# Variants of a minibinder against a putative endonuclease

The target was a putative endonuclease from Pseudomonadota.

Target sequence: MVNKFHSILLFISLLFSCTAYANTISGLVIKISDGDTLTILTKDNVQLKIRLSEIDAPEKKQPFGNKSKQSLSNLCFNKVAIVDILKIDRYGRSVGRVKCDNVDANEYQVKNGLAWVYDKYVTDHSLYALQEQAKSKGIGLWSEKSPIPPWIFRHN

Starting binder sequence: SISIGEFYSLEELQDTLRRVEAEQRRAHAAAENPSEDEADTSRNRERLMAHLRREIAKAEAAQ

All structures were computer models, and effects on binding were predicted from their interfaces rather than measured.

1. Replacing F with L at binder position 7 gave a predicted loss against the parent sequence, at this point the starting design. The replacement put a smaller, branched side chain in place of an aromatic ring in a loop. Neither binder could be placed reliably on the target, so contacts could not explain the difference.

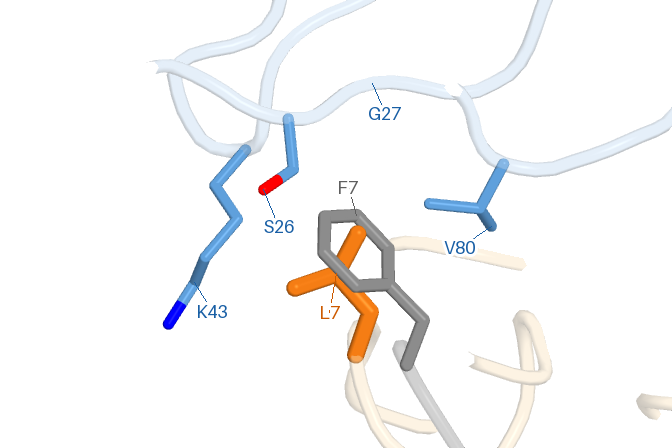
F to L at position 7, with the old side chain in gray, the new one in orange, and target residues S26, G27, K43 and V80 in blue. Dashes in these pictures mark polar contacts in a single prediction; the text goes by what most predictions agree on, which may be fewer bonds.

2. L to Y at position 48, in the binder's second helix, also brought a predicted loss. Tyrosine is bulkier and more polar than leucine, but with no dependable pose before or after, it was unclear whether either property mattered. L48 stayed.

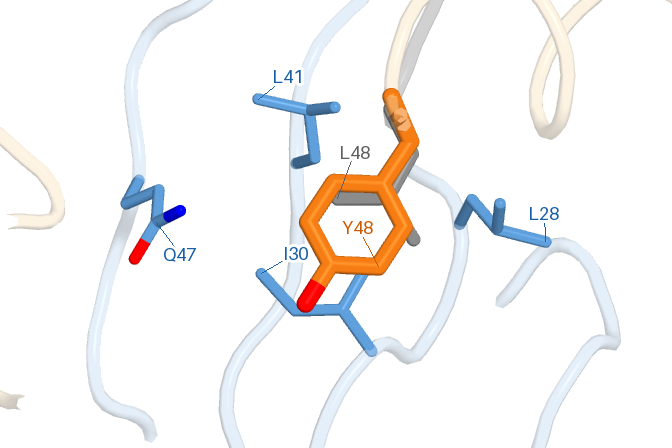
L to Y at position 48, with the old binder laid onto the new pose beside target L28, I30, L41 and Q47.

3. H to Q at position 51 left predicted binding about the same. This variant exchanged a polar ring in the second helix for a flexible amide, and its position on the target remained uncertain. It was not carried forward.

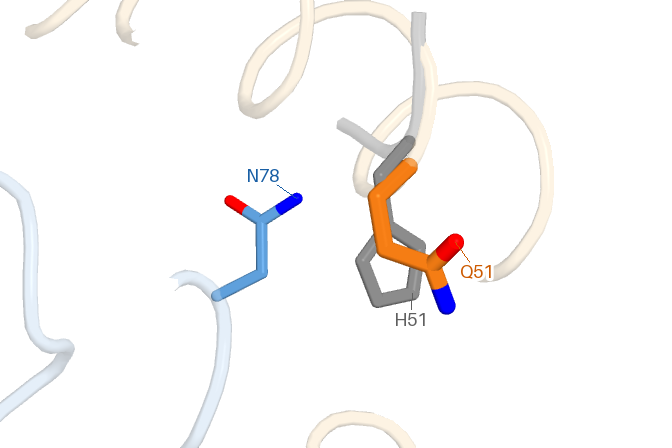
H to Q at position 51, shown with target N78.

4. Y to F at position 8 produced a large predicted gain. The binder now adopted a well-defined pose, with F8 in its loop lying against target L28 and K43. Phenylalanine lacks only the hydroxyl of tyrosine, so that polar group may have been hard to accommodate beside a leucine and the hydrocarbon stem of a lysine. This variant became the parent sequence.

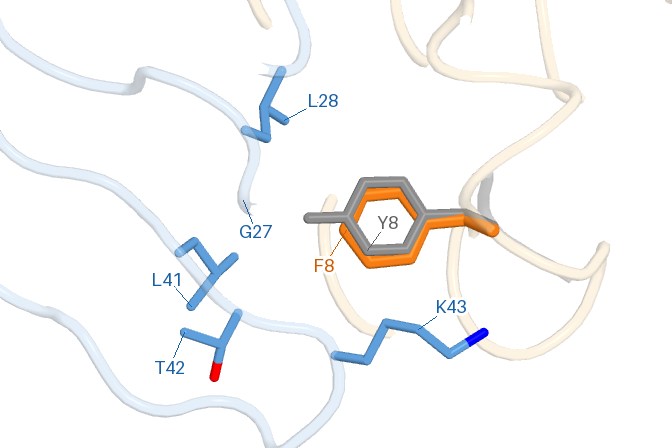
Y to F at position 8, among target G27, L28, L41, T42 and K43.

5. With R to W at position 47, the result was a large predicted loss. R47, in the second helix, had rested against target F77, whereas the variant had no reliable placement. A flexible arginine can lie along an aromatic ring, and the broad, rigid tryptophan perhaps could not fit the same space. The parent sequence kept R47.

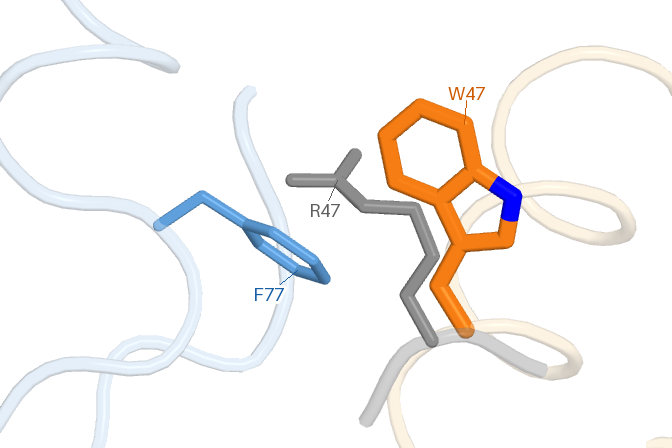
R to W at position 47, beside target F77.

6. S to Q at position 1 made no appreciable difference to the prediction. Serine had touched target D101, and glutamine kept that contact while hydrogen bonding to the backbone of target V80, D101 and N102. Such bonds at a chain end may barely repay the cost of displacing water and ordering a flexible side chain. The replacement was set aside.

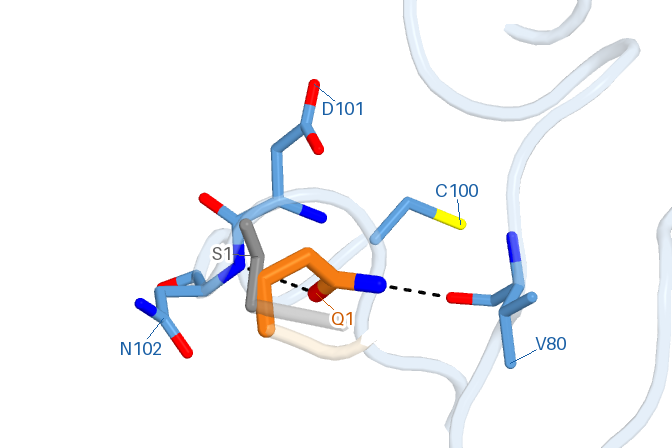
S to Q at position 1, with target V80, C100, D101 and N102.

7. H to V at position 51 was predicted to be roughly neutral. Histidine had both leaned on target N78 and hydrogen bonded to it, while valine retained only the packing. The hydrogen bond therefore seemed to contribute little, and the parent sequence was unchanged.

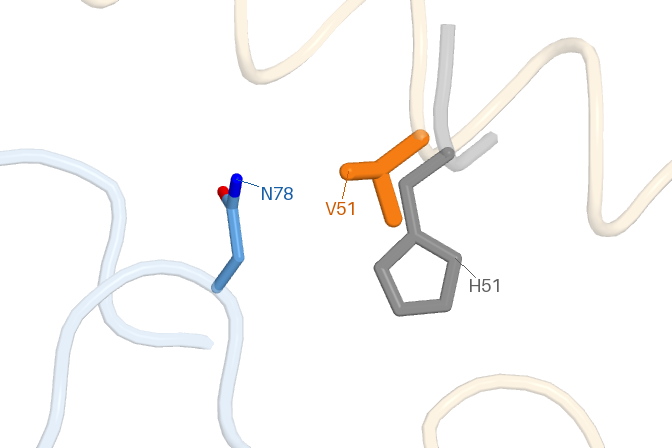
H to V at position 51, next to target N78.

8. F to V at position 7 caused a large predicted loss. In the parent sequence, F7 lay across target S26, G27, K43 and V80, and its backbone hydrogen bonded to K43. With valine, the binder no longer had a trustworthy pose. The short, branched side chain probably could not cover the surface around target G27, where the absence of a side chain would leave room for a flat ring.

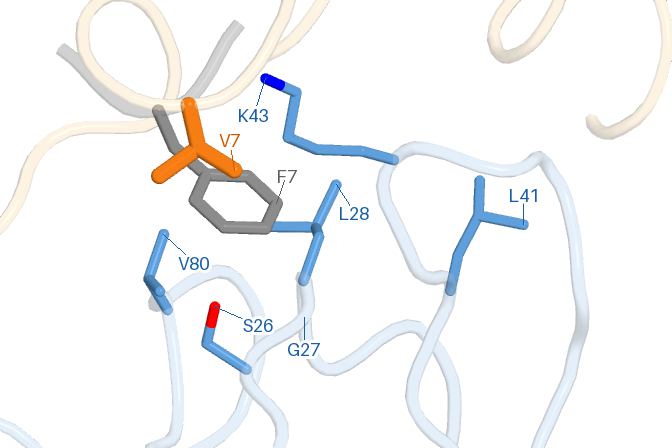
F to V at position 7, with target S26, G27, L28, L41, K43 and V80.

9. Changing F to P at position 7 likewise led to a large predicted loss, and the pose became uncertain. Proline removed the ring that had covered the target patch around G27 and V80. It also restricts the backbone, which might have disturbed the hydrogen bond to target K43, although losing the ring could have been enough.

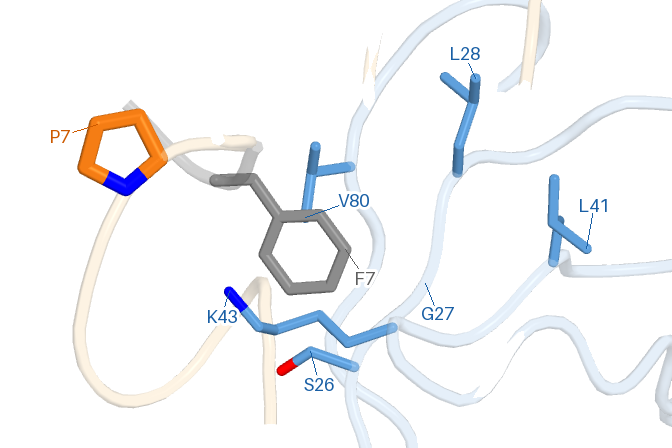
F to P at position 7, with the variant laid onto the earlier design's pose near target S26, G27, K43 and V80.

10. D to L at position 37 resulted in a predicted loss. The aspartate, in the second helix, had formed a salt bridge with target K60, whereas leucine only grazed K60 and K69. Binder S1 also lost its contact with target D101. The likely cost was giving up a charge pair for almost no packing in return, and D37 was retained.

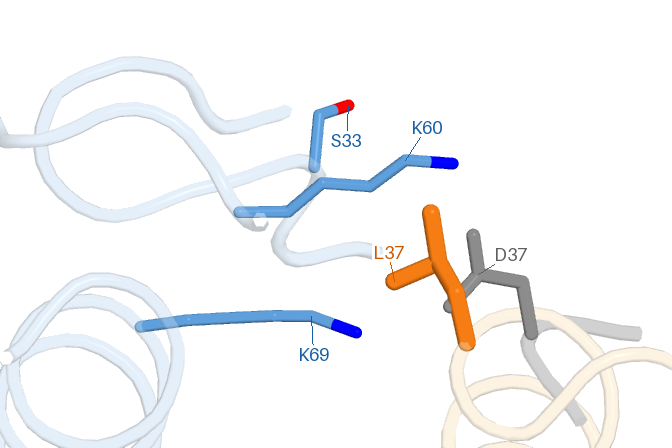
D to L at position 37, near target S33, K60 and K69.

11. F to L at position 7, now made in the parent sequence carrying F8, gave a large predicted loss. The F7 contacts with target S26, G27, K43 and V80 gave way to an unresolved binding mode. Since leucine is also strongly hydrophobic, the site appeared to depend on the size or flat shape of the ring.

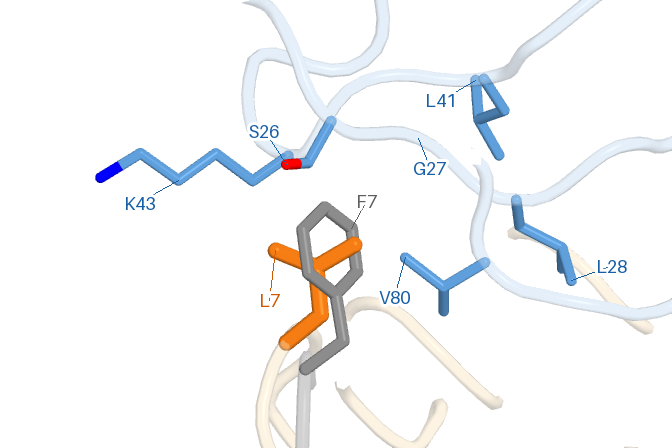
F to L at position 7, shown against target S26, G27, L28, L41, K43 and V80.

12. The variant with H to F at position 51 was predicted to bind about as well as the parent sequence. Phenylalanine stayed against target N78 without the hydrogen bond, and elsewhere binder T41 gained a hydrogen bond to target K31. As with valine, position 51 seemed tolerant of a nonpolar side chain, but the replacement was not adopted.

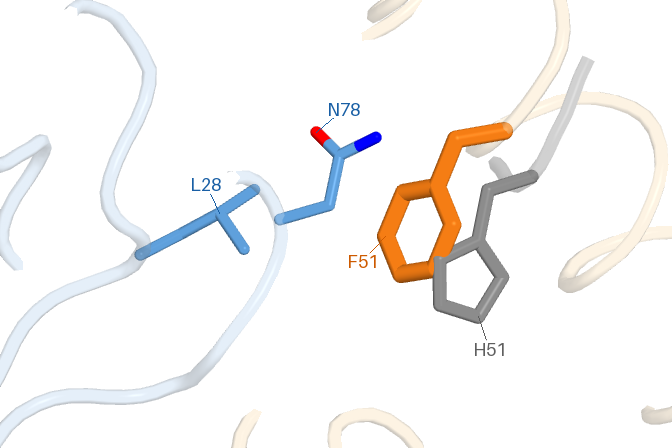
H to F at position 51, with target L28 and N78.

13. D to Y at position 37 yielded neither a clear predicted gain nor a loss. The salt bridge to target K60 disappeared, but tyrosine spread over target D34, K60, G65, N66 and K69 and hydrogen bonded to the G65 backbone. Binder L48 also took over from R47 in contacting target F77. The broader packing may have offset the missing charge pair, as leucine had not. D37 remained in place.

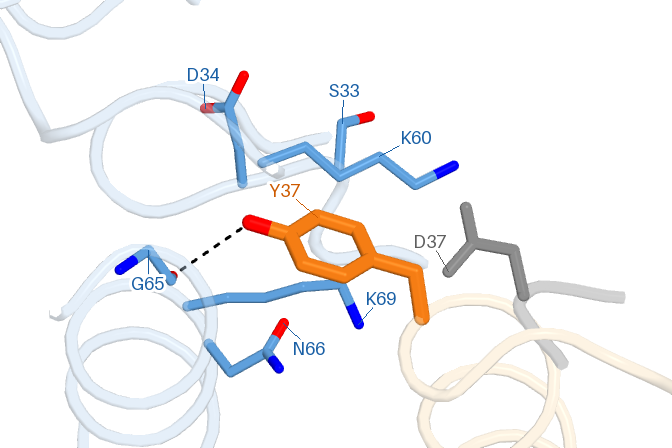
D to Y at position 37, among target S33, D34, K60, G65, N66 and K69.

14. F to A at position 7 came with a large predicted loss. Only a methyl group remained of the side chain that had covered target S26, G27, K43 and V80, and no convincing pose emerged. Together with valine, proline and leucine, this suggested that the F7 ring anchored the binder's loop.

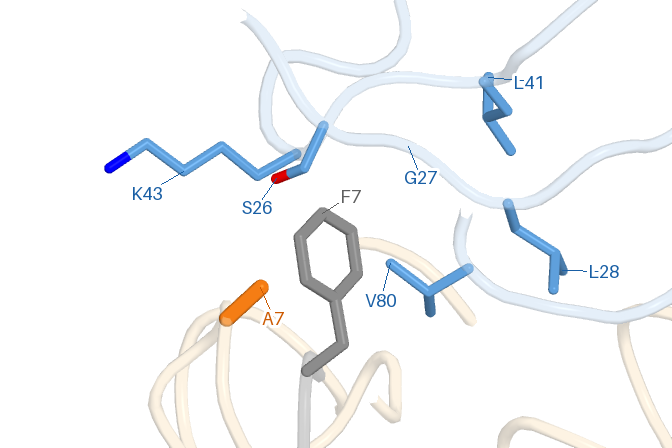
F to A at position 7, alongside target S26, G27, L28, L41, K43 and V80.

15. For S to V at position 3, the outcome was a predicted loss. This loop serine had only brushed target V80. Valine made no consistent contact with the target, although neighbouring binder I2 gained one with target I82. These small shifts did not explain the loss, and S3 was kept.

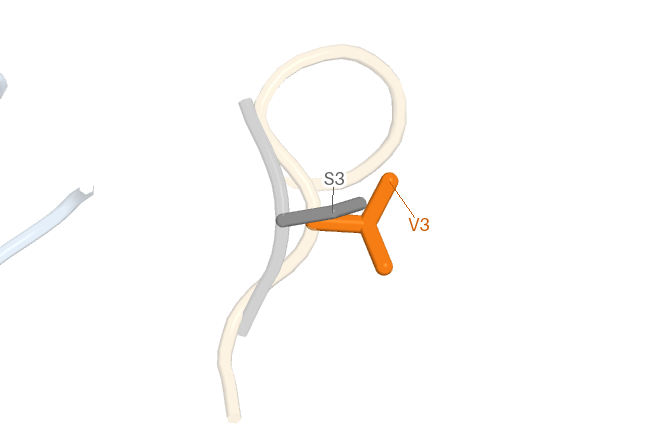
S to V at position 3, with no target residue close enough to be drawn.

16. E to Q at position 23, in the first helix, registered a predicted loss. Glutamate had hydrogen bonded to target Q47, which glutamine scarcely touched. The two side chains are nearly the same size, so the charged carboxylate may have been the better partner for the target's amide. The variant was dropped.

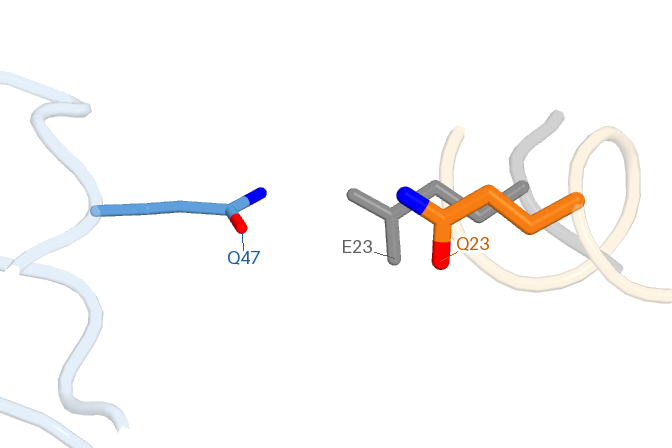
E to Q at position 23, beside target Q47.

17. T to F at position 16 left the prediction essentially level. Threonine, in the first helix, had contacted target L41, and phenylalanine reached L28 and I30 as well. However, the hydrogen bonds from binder E23 to target Q47 and from binder H51 to target N78 were lost. Added hydrophobic contact and lost polar contact may have cancelled out, and the parent sequence stood.

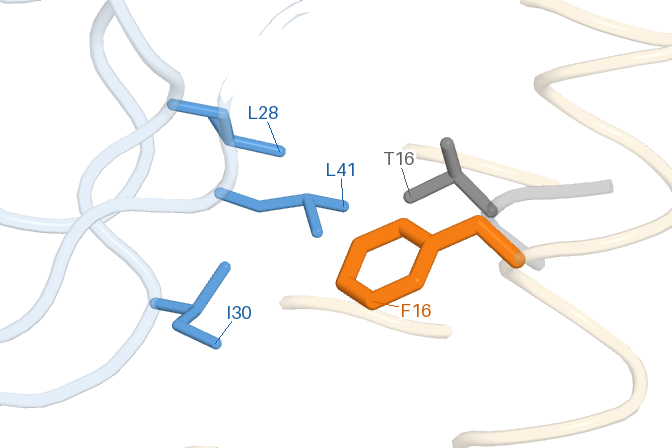
T to F at position 16, with target L28, I30 and L41.

18. T to I at position 16 delivered a predicted gain. Isoleucine met target L41 as threonine had, but its wholly nonpolar side chain probably suited the leucine better, without the bulk of phenylalanine. Elsewhere, binder I4 came against target V80, the backbone of binder R47 hydrogen bonded to target N78, and binder H51 bonded to the N78 backbone. Binder E23 lost its bond to target Q47, which was evidently dispensable here. This variant became the parent sequence.

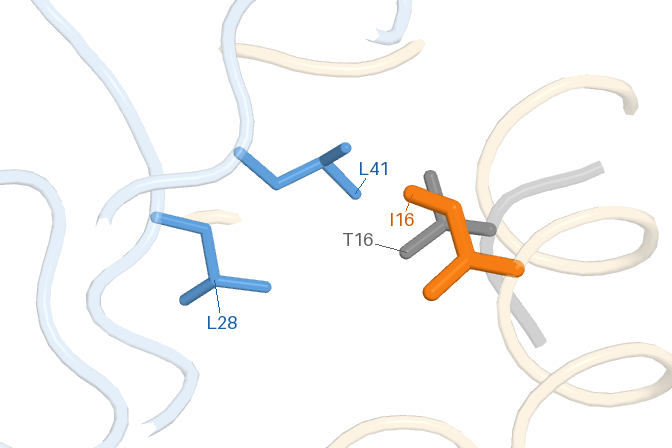
T to I at position 16, next to target L28 and L41.

19. N to Q at position 44 brought a large predicted gain. Asparagine, in the second helix, had rested on target F77. Glutamine kept that contact, added packing against target K31 and hydrogen bonded to the backbone of target I32, presumably because its extra methylene put the amide within reach. Binder T41 also gained packing and a hydrogen bond with K31, while the backbone bond from binder R47 to target N78 was lost. The replacement was kept.

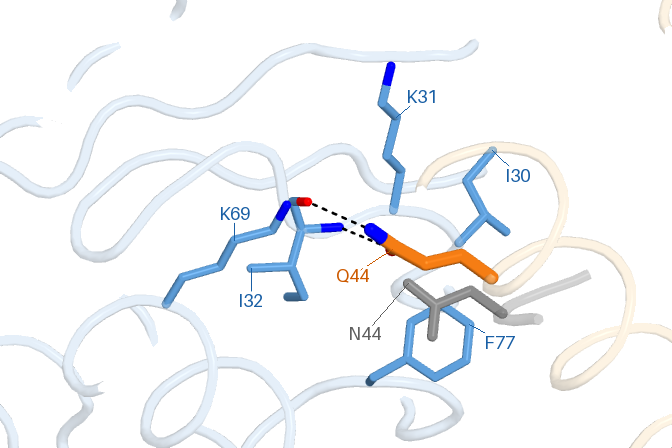
N to Q at position 44, among target I30, K31, I32, K69 and F77.

The best variant combined Y to F at position 8, T to I at position 16 and N to Q at position 44. It showed a large predicted gain over the starting design, and its interface was modelled with confidence.

Final binder sequence: SISIGEFFSLEELQDILRRVEAEQRRAHAAAENPSEDEADTSRQRERLMAHLRREIAKAEAAQ

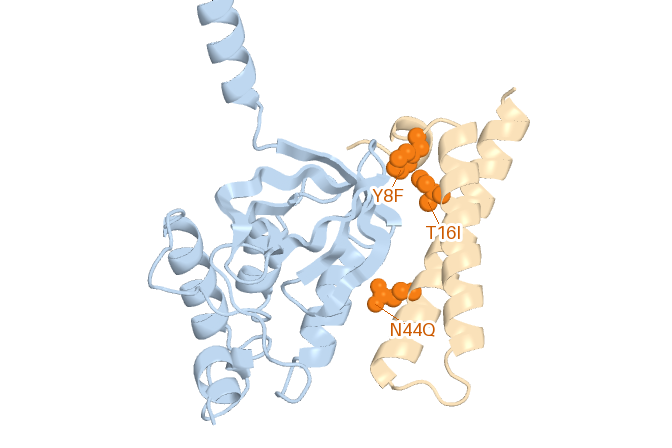
The whole final complex, with the target in pale blue, the binder in pale orange and the side chains that differ from the start as orange spheres.

The predictions favored nonpolar side chains over the target's strands. Binder F7 covered target S26, G27 and V80, F8 lay on target L28, and both met target K43. Isoleucine at position 16 suited target L41 better than threonine or phenylalanine did. Binder I2, I4 and L48 extended this packing over target V80, L28 and I30.

Along the second helix, the predictions favored long, flexible polar side chains: Q44 to reach the backbone of target I32, and R47 to lie on target F77 and hydrogen bond to S73. Acidic binder residues paired with target lysines, E12 with K43, D37 with K60 and D40 with K69. Of these only D37 was varied, and tyrosine served about equally well there. Positions 1 and 51 tolerated the replacements tried without benefiting from them.

Above all, the predictions argued against removing the ring at position 7, leaving a tyrosine at 8, using the shorter asparagine at 44 or placing tryptophan at 47. They also disfavored leucine at 37, valine at 3 and glutamine at 23, as well as tyrosine at 48, although that was tested only in a binder whose pose was uncertain.